# Antibody mutations at a helical face of salivary protein 15a

The surface covered on salivary protein 15a, from the sand fly *Phlebotomus duboscqi*, was mostly helical and highly charged. Lysines and arginines stood among a few acidic side chains and a glutamine, with cysteines and a threonine alongside. The binder was an antibody Fv. All structures and binding changes described here were computed from predicted interfaces, not measured.

Target sequence: ETPSQKCEEKYKGNTDKISCLHHCKYQYYGFIDVNYNIAQSEIRKFSNVLMDYGVVDKSKKRELKKVMHECAKQVKKEARKDSHWLNCRTSINYYRCVLTSKLIGPQRFDKAIQDYDKTISV

Starting antibody: VH: QVQLVQSGAEVKKPGASVKVSCKASGYNGNIGYAEWVRQAPRQGLEWMGEINLVLGRTRLNQKFKDRVTMTRDTSTSTVYMELSSLRSEDTAVYYCARDYEGITMAYWGQGTLVTVSS VL: DIVMTQTPLSLSVTPGQPASISCRSSQSLLFDGRDTYLYWYLHKPGQPPQLLIYEASNRASGVPDRFSGSGSGTDFTLKISRVEAEDVGVYYCMQDYRVPDTFGGGTKVEIK

Predicted starting complex, target first:
């Protein structure tokens, strides 16, 4: 089964856990770890997937990783400063921050993630 | 290089409002935080608040909560701080600063003198 | 609010001699057992503040290696190994751990 199938089964009937569904998928993709940390390995994985699927040109690798590093630091600052920001929302906020980059077309991003999901067996 | 350019000096009467602008260049400035810090004559630095440039969310020093508004315009890479109900104690140099690569207040604007006098 | 206490309030230093500035926070600035949110800034006359040290011990880009930061938890030190004329100004520690961000009271460094 794919990460999407696994995570949707885990959270079926629980529409209040949309953030956690997102985190569940992103954790299986390797874009964030199980403890909501985003280190160099997670940034490397995410950037490589976007480049491999043609979302971002490989000549822009350094710029893309810089955006992801900035977003990782930003979501950590939000968690540090907000007693109510916990757990699964880190994943959605990170995703949202990365998508503000002009390097990324939203439609190409969504298609690439759907295709990548199908390559992973959990 | 990263540059933050603020609007010019202002003279205001008590009870008025002031809006200071801060434009970023040399940097893709729509990610991270913008910070506002002031320094009154012969005093130290005082943090006024910050705005998350992605979310538009602000966190304000409670001292200024009801008098300060912070906004941003992503199309021009400009942030604004508006201070209302001005008092003589608000006479200060107002600085914008930007986080850079996750480092808080890494770059600073030139400062904007606001003088409040009757 | 986290109170940041700096000592001394001022230093008068012979050129070429070392200087040391202490900063104490009312709470630990260590997040997640890993990162310490303590910063040092220098405010020279006629200029905006400039970043010297981030996260307790890391020099900002372009800052001379005569500046170093150390400390953990609640006790922090900025050292200048050899003070130069261009180092004159007011030094501030700052915490970015909890809202509101707070600065120390400042330490004025002068050349005697």
């Amino acid at each position: 089964e794919t990460p999407s199938q696994k995570c949707e089964e885990k959270y079926k009937g629980n529409t209040d856990k949309i953030s956690c569904l997102h985190h569940c998928k992103y954790q299986y993709y390797g874009f964030i770890d199980v403890n909501y940390n985003i280190a160099q390995s997670e940034i490397r994985k995410f950037s490589n997937v976007l480049m491999d699927y043609g979302v971002v040109d490989k000549s822009k690798k350094r710029e893309l990783k810089k955006v992801m590093h900035e977003c990782a630091k930003q979501v950590k600052k939000e968690a540090r400063k907000d007693s109510h920001w916990l757990n699964c929302r880190t994943s959605i906020n990170y995703y949202r921050c990365v998508l503000t980059s002009k390097l990324i077309g939203p439609q190409r991003f969504d298609k690439a993630i759907q295709d990548y999901d199908k390559t992973i067996s959990v | 290089q990263v540059q933050l350019v603020q609007s010019g000096a202002e003279v205001k009467k008590p009870g008025a409002s002031v809006k200071v602008s801060c434009k970023a260049s040399g940097y893709n400035g729509n990610i991270g935080y913008a910070e506002w810090v002031r320094q009154a004559p012969r005093q130290g630095l005082e943090w006024m608040g910050e705005i998350n440039l992605v979310l538009g969310r602000t966190r304000l020093n409670q001292k200024f909560k009801d008098r300060v508004t912070m906004t941003r315009d992503t199309s021009t890479s400009t942030v604004y701080m508006e201070l209302s109900s001005l008092r003589s104690e608000d006479t200060a140099v107002y600085y914008c600063a930007r986080d850079y690569e996750g480092i808080t207040m890494a770059y600073w604007g030139q400062g904007t003198l606001v003088t409040v006098s009757s | 609010d986290i109170v940041m206490t700096q000592t001394p309030l001022s230093l008068s230093v012979t050129p070429g001699q070392p200087a040391s500035i202490s900063c104490r926070s009312s709470q630990s600035l260590l997040f997640d057992g890993r990162d310490t949110y303590l910063y040092w800034y220098l405010h020279k006359p006629g200029q905006p503040p400039q970043l010297l040290i981030y996260e307790a011990s890391n020099r900002a880009s372009g800052v001379p290696d005569r500046f170093s930061g150390s400390g953990s938890g609640t006790d922090f030190t900025l050292k200048i190994s050899r003070v130069e004329a261009e180092d004159v100004g007011v030094y501030y520690c700052m915490q970015d751990y909890r809202v509101p961000d707070t600065f120390g009271g400042g330490t004025k460094v002068e050349i005697k």

Numbering runs sequentially along each chain. Antibody residues are marked heavy or light, and all others belong to the target. Each variant was built on the best design so far, called the reference, and compared with it.

## Aspartate in place of light Phe31 and light Tyr37

Modelled in complex with the target, the variant with aspartate in place of both light Phe31 and light Tyr37 was seemingly a far weaker binder. Both rings had rested against Arg80, with the phenylalanine also touching Lys76 and the tyrosine hydrogen bonding to Arg80. The variant could not be placed reliably, so its contacts were unknown. Acids might seem natural partners for these basic residues, but charge apparently could not replace the packing of larger side chains. The starting design remained the reference.

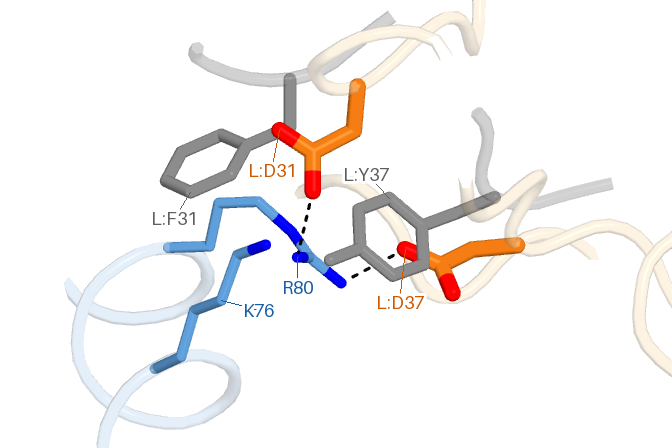
Aspartate in place of light Phe31 and light Tyr37, with old side chains gray, new ones orange, and target Lys76 and Arg80 blue. Only one of the repeated predictions is pictured each time, with dashes for its possible hydrogen bonds; some don't hold up in repeat predictions, and the text doesn't count them.

## Leucine in place of light Tyr97

With leucine in place of light Tyr97, the variant was predicted to bind more strongly than the reference. The tyrosine, in CDR-L3, had lain against Arg80, whereas leucine only grazed Arg80 and Lys81. These contacts did not explain the gain. The leucine was carried forward.

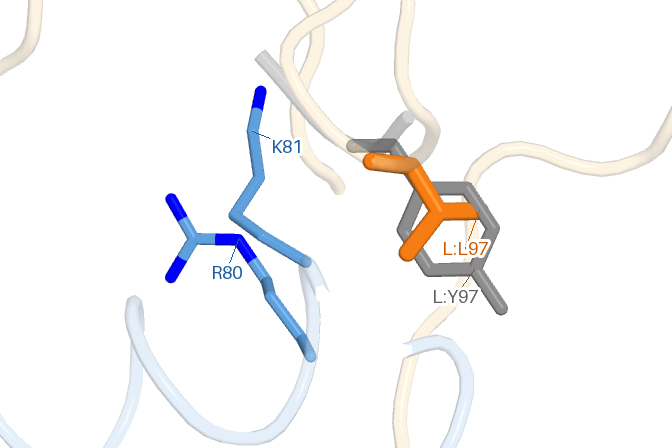
Leucine in place of light Tyr97, with target Arg80 and Lys81.

## Phenylalanine in place of heavy Tyr33, glutamate in place of light Asp35

Predicted affinity increased slightly with phenylalanine in place of heavy Tyr33 and glutamate in place of light Asp35. Without its hydroxyl, the CDR-H1 ring lost its hydrogen bonds to Glu78, but it lay along Gln74 and Glu78 as well as Lys77. The longer acid in CDR-L1 preserved the salt bridge to Lys76. Neither mutation could be credited alone, and both entered the reference.

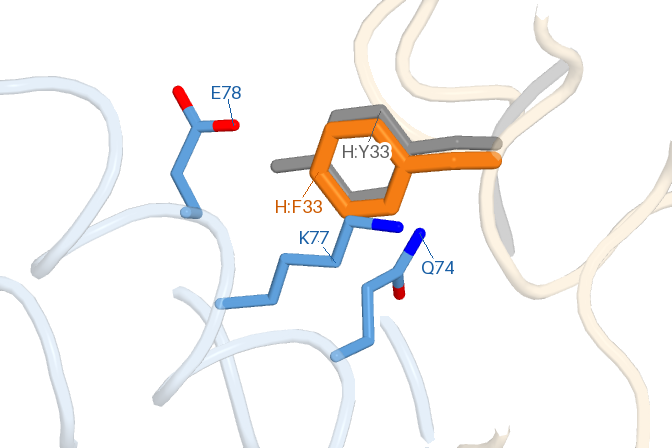
Phenylalanine in place of heavy Tyr33, with target Gln74, Lys77 and Glu78.

## Leucine in place of heavy Ile31, glutamine in place of light Glu35

Against the reference, modelled binding was slightly weaker with leucine in place of heavy Ile31 and glutamine in place of light Glu35. The isoleucine had touched Glu70 and Cys97, while leucine met Cys71. Glutamine reduced the Lys76 salt bridge to a hydrogen bond, and heavy-chain salt bridges to Lys81 and Asp82 also disappeared. Poorer charge pairing may have outweighed new contacts from heavy Tyr27. Neither mutation was kept.

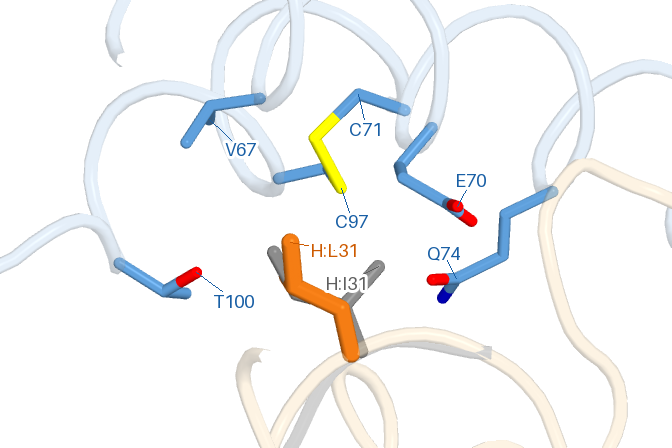
Leucine in place of heavy Ile31, with target residues including Glu70, Cys71 and Cys97.

## Leucine in place of heavy Ile31, lysine in place of light Arg34

The variant with leucine in place of heavy Ile31 and lysine in place of light Arg34 seemed no different as a binder when modelled. Here leucine leaned on Glu70. The arginine had hydrogen bonded to Asn37 while sitting near the like charge of Lys76, and lysine merely brushed Asn37. Unless the effects cancelled, leucine was tolerated, which pointed to glutamine as the likelier cost in the preceding variant. The reference stood.

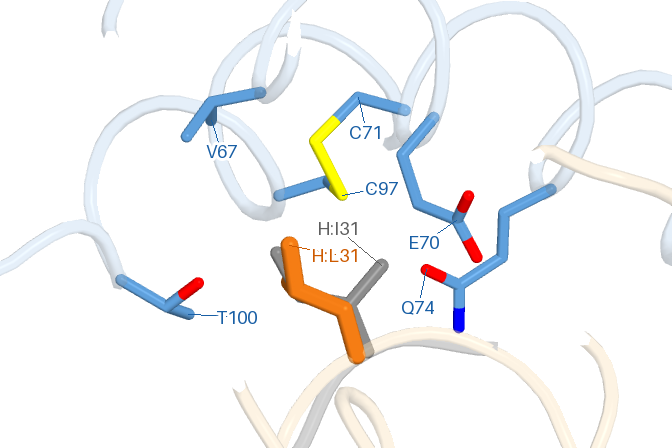
Leucine in place of heavy Ile31, with target residues including Glu70, Gln74 and Cys97.

## Isoleucine in place of light Tyr37, asparagine in place of light Asp101

With isoleucine in place of light Tyr37 and asparagine in place of light Asp101, the variant was computed to bind slightly more strongly than the reference. Isoleucine still packed against Arg80, without the tyrosine's hydrogen bond, and asparagine held Lys81 by a hydrogen bond instead of a salt bridge. Light Leu97 also settled onto Arg80, so closer packing may have offset the polar losses. Both mutations were adopted.

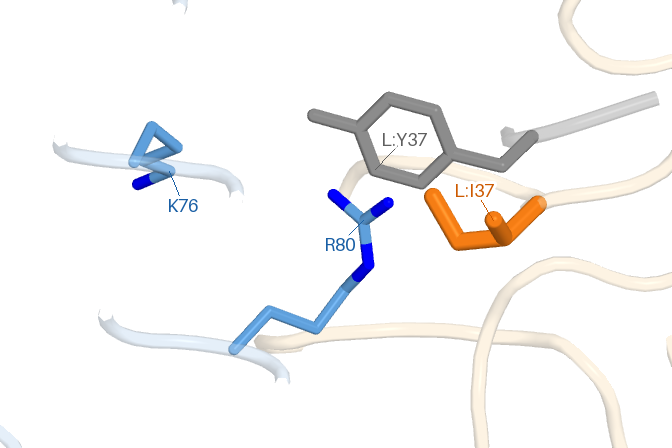
Isoleucine in place of light Tyr37, with target Lys76 and Arg80.

## Tyrosine in place of heavy Asn52

Predicted affinity decreased sharply with tyrosine in place of heavy Asn52. This CDR-H2 asparagine had hydrogen bonded to Gln74 and Glu78. Tyrosine touched both but bonded to neither, and heavy Val54 lost contact with Gln74. Despite gains elsewhere, the ring was probably too bulky for a site suited to a short polar group. The asparagine stayed.

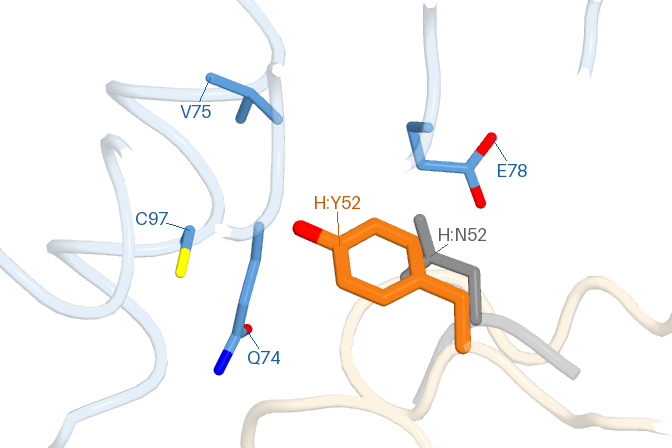
Tyrosine in place of heavy Asn52, with target Gln74, Val75, Glu78 and Cys97.

## Tyrosine in place of heavy Phe33, asparagine in place of light Thr36

Relative to the reference, tyrosine in place of heavy Phe33 with asparagine in place of light Thr36 gave slightly weaker computed binding. Tyrosine recovered its hydrogen bonds to Glu78, but its packing narrowed to Lys77, and heavy Asn52 lost its bond to Gln74. Light position 36 made no lasting target contact with either residue. Two comparisons now hinted that the plain ring fitted this helix better, although each included another mutation. The reference was retained.

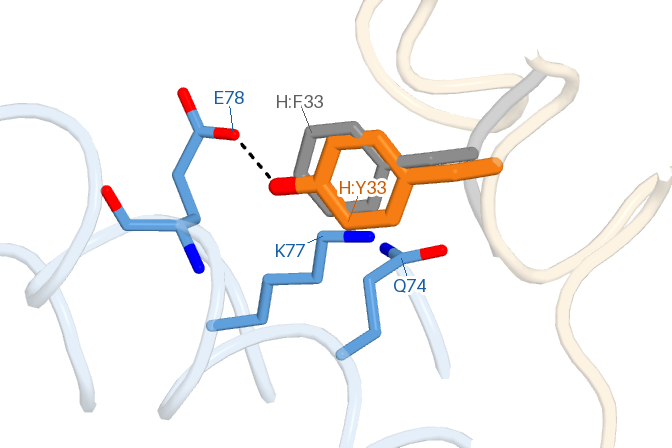
Tyrosine in place of heavy Phe33, with target Gln74, Lys77 and Glu78.

## Valine in place of heavy Gly32, glutamine in place of heavy Asp99

Modelled with the target, the variant carrying valine in place of heavy Gly32 and glutamine in place of heavy Asp99 appeared a much weaker binder. The glycine backbone had hydrogen bonded to Gln74, and the CDR-H3 aspartate had formed a salt bridge with Lys77. No trustworthy arrangement emerged for the new complex. Valine may have strained its loop, the lost charge may have mattered, or both. The pair was discarded.

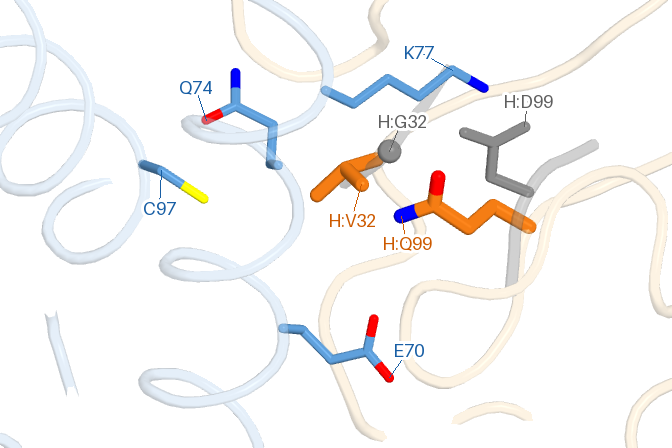
Valine in place of heavy Gly32 and glutamine in place of heavy Asp99, with target Glu70, Gln74, Lys77 and Cys97.

## Alanine in place of light Phe31, glutamine in place of light Ile37

With alanine in place of light Phe31 and glutamine in place of light Ile37, the variant was predicted to bind less strongly than the reference. Glutamine kept the isoleucine's contact with Arg80, but alanine scarcely reached that arginine, where the ring had packed. Light Leu97 also left Arg80, and heavy Phe33 left Gln74. Arginine offers flat and aliphatic surfaces as well as charge, and uncovering them was a plausible cost. Neither mutation went forward.

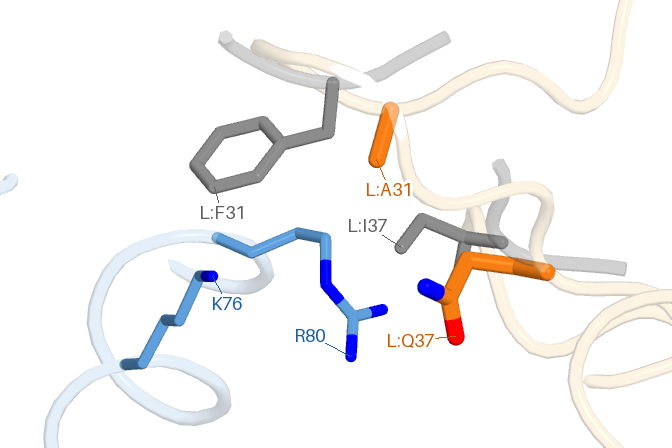
Alanine in place of light Phe31 and glutamine in place of light Ile37, with target Lys76 and Arg80.

## Glutamine in place of light Leu97

Computed affinity was roughly maintained with glutamine in place of light Leu97. Leucine had rested on Arg80, while glutamine only skimmed Arg80 and Lys81. Elsewhere, light Glu35 gained a salt bridge to Lys73 and heavy Gly32 lost its bond to Gln74. The earlier gain here may therefore have owed more to removing tyrosine than to leucine's hydrophobicity. Leucine remained in the reference.

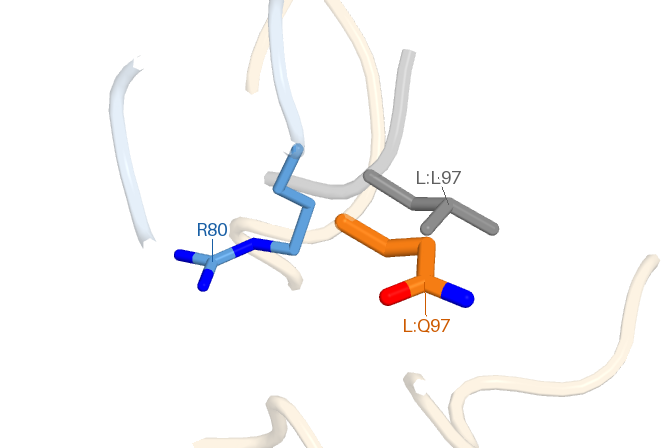
Glutamine in place of light Leu97, with target Arg80.

## Tyrosine in place of light Ile37

The variant with tyrosine in place of light Ile37 and the reference were predicted to bind about equally. Both side chains lay against Arg80, and tyrosine restored a hydrogen bond to it while light Leu97 lost its packing there. This tie suggested that the earlier slight gain might have come from light Asn101, which had arrived with the isoleucine. The reference was unchanged.

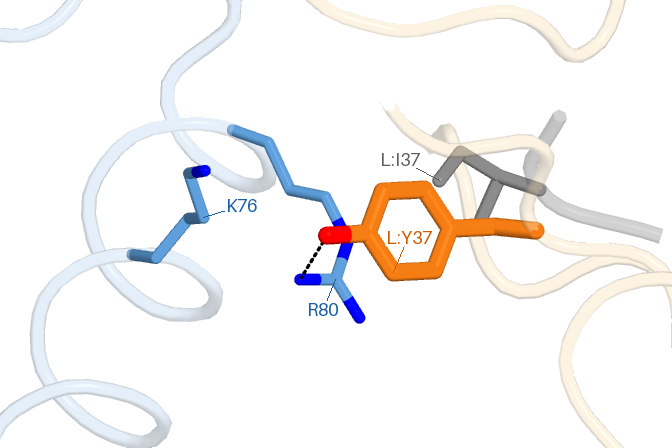
Tyrosine in place of light Ile37, with target Lys76 and Arg80.

## Aspartate in place of heavy Asn52, tryptophan in place of light Phe31

With aspartate in place of heavy Asn52 and tryptophan in place of light Phe31, the modelled variant was seemingly no different as a binder. Aspartate kept the hydrogen bond to Gln74 but faced Glu78 with a like charge instead of bonding to it. Tryptophan extended the ring's contact from Arg80 to Lys76. Each mutation may have been harmless, or a gain may have masked a loss. Neither was adopted.

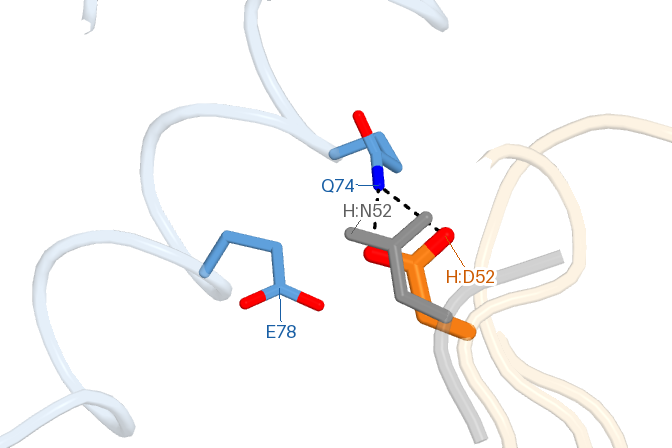
Aspartate in place of heavy Asn52, with target Gln74 and Glu78.

## Tryptophan in place of light Asp96

Predicted affinity fell steeply with tryptophan in place of light Asp96. This CDR-L3 aspartate had formed salt bridges with Lys77, Arg80 and Lys81, and its backbone had hydrogen bonded to Arg80. The variant's position on the target was too uncertain to assign contacts. A large neutral ring presumably left the basic cluster without a central partner and may also have crowded it. The aspartate was retained.

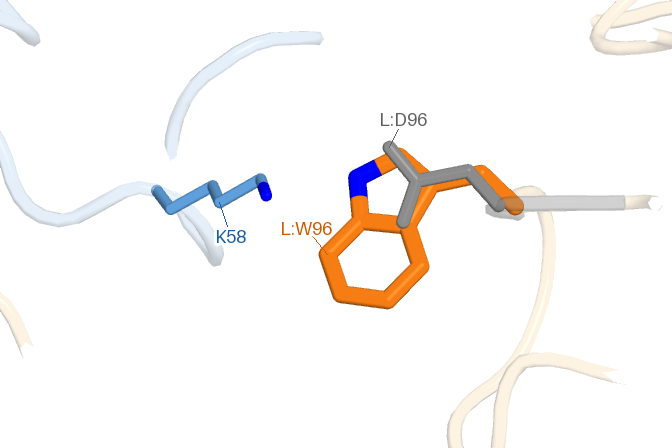
Tryptophan in place of light Asp96, with target Lys58 and the old binder laid onto the new pose.

## What the predictions favored on this surface

The best design carried phenylalanine in place of heavy Tyr33, glutamate in place of light Asp35, isoleucine in place of light Tyr37, leucine in place of light Tyr97 and asparagine in place of light Asp101. Its interface was modelled with confidence, and it was predicted to bind far more strongly than the starting antibody.

Final antibody: VH: QVQLVQSGAEVKKPGASVKVSCKASGYNGNIGFAEWVRQAPRQGLEWMGEINLVLGRTRLNQKFKDRVTMTRDTSTSTVYMELSSLRSEDTAVYYCARDYEGITMAYWGQGTLVTVSS VL: DIVMTQTPLSLSVTPGQPASISCRSSQSLLFDGRETILYWYLHKPGQPPQLLIYEASNRASGVPDRFSGSGSGTDFTLKISRVEAEDVGVYYCMQDLRVPNTFGGGTKVEIK

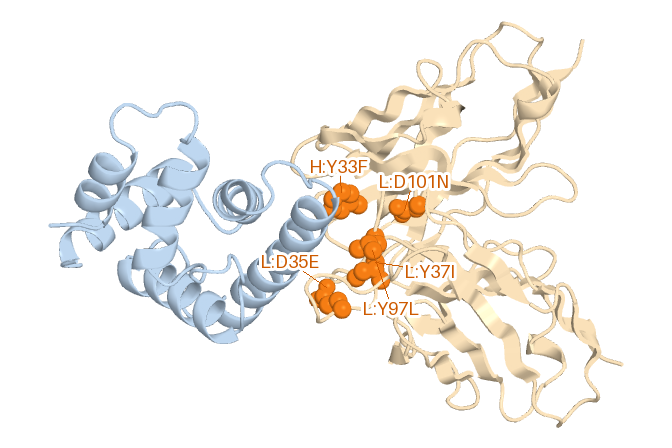
The whole final complex, with the target pale blue, the binder pale orange, and side chains that differ from the start as orange spheres.

The predictions favored acids facing the target's basic cluster of Lys77, Arg80 and Lys81. Light Asp96 reached all three and had the clearest support, while heavy Glu35, heavy Glu50 and heavy Asp99 supplied further salt bridges. Arg80 also seemed to need packing, from an aromatic ring at light 31 and isoleucine or tyrosine at light 37. Leucine or glutamine suited light 97, and neutral asparagine sufficed at light 101. Along Gln74 and Glu78, the predictions favored a short hydrogen-bonding residue at heavy 52 and, more tentatively, phenylalanine at heavy 33.

They argued most directly against large rings at light 96 and heavy 52. On the less certain evidence of paired mutations, they also disfavored shrinking the side chains around Arg80, neutralizing heavy 99 or light 35, and putting a branched residue in place of heavy Gly32.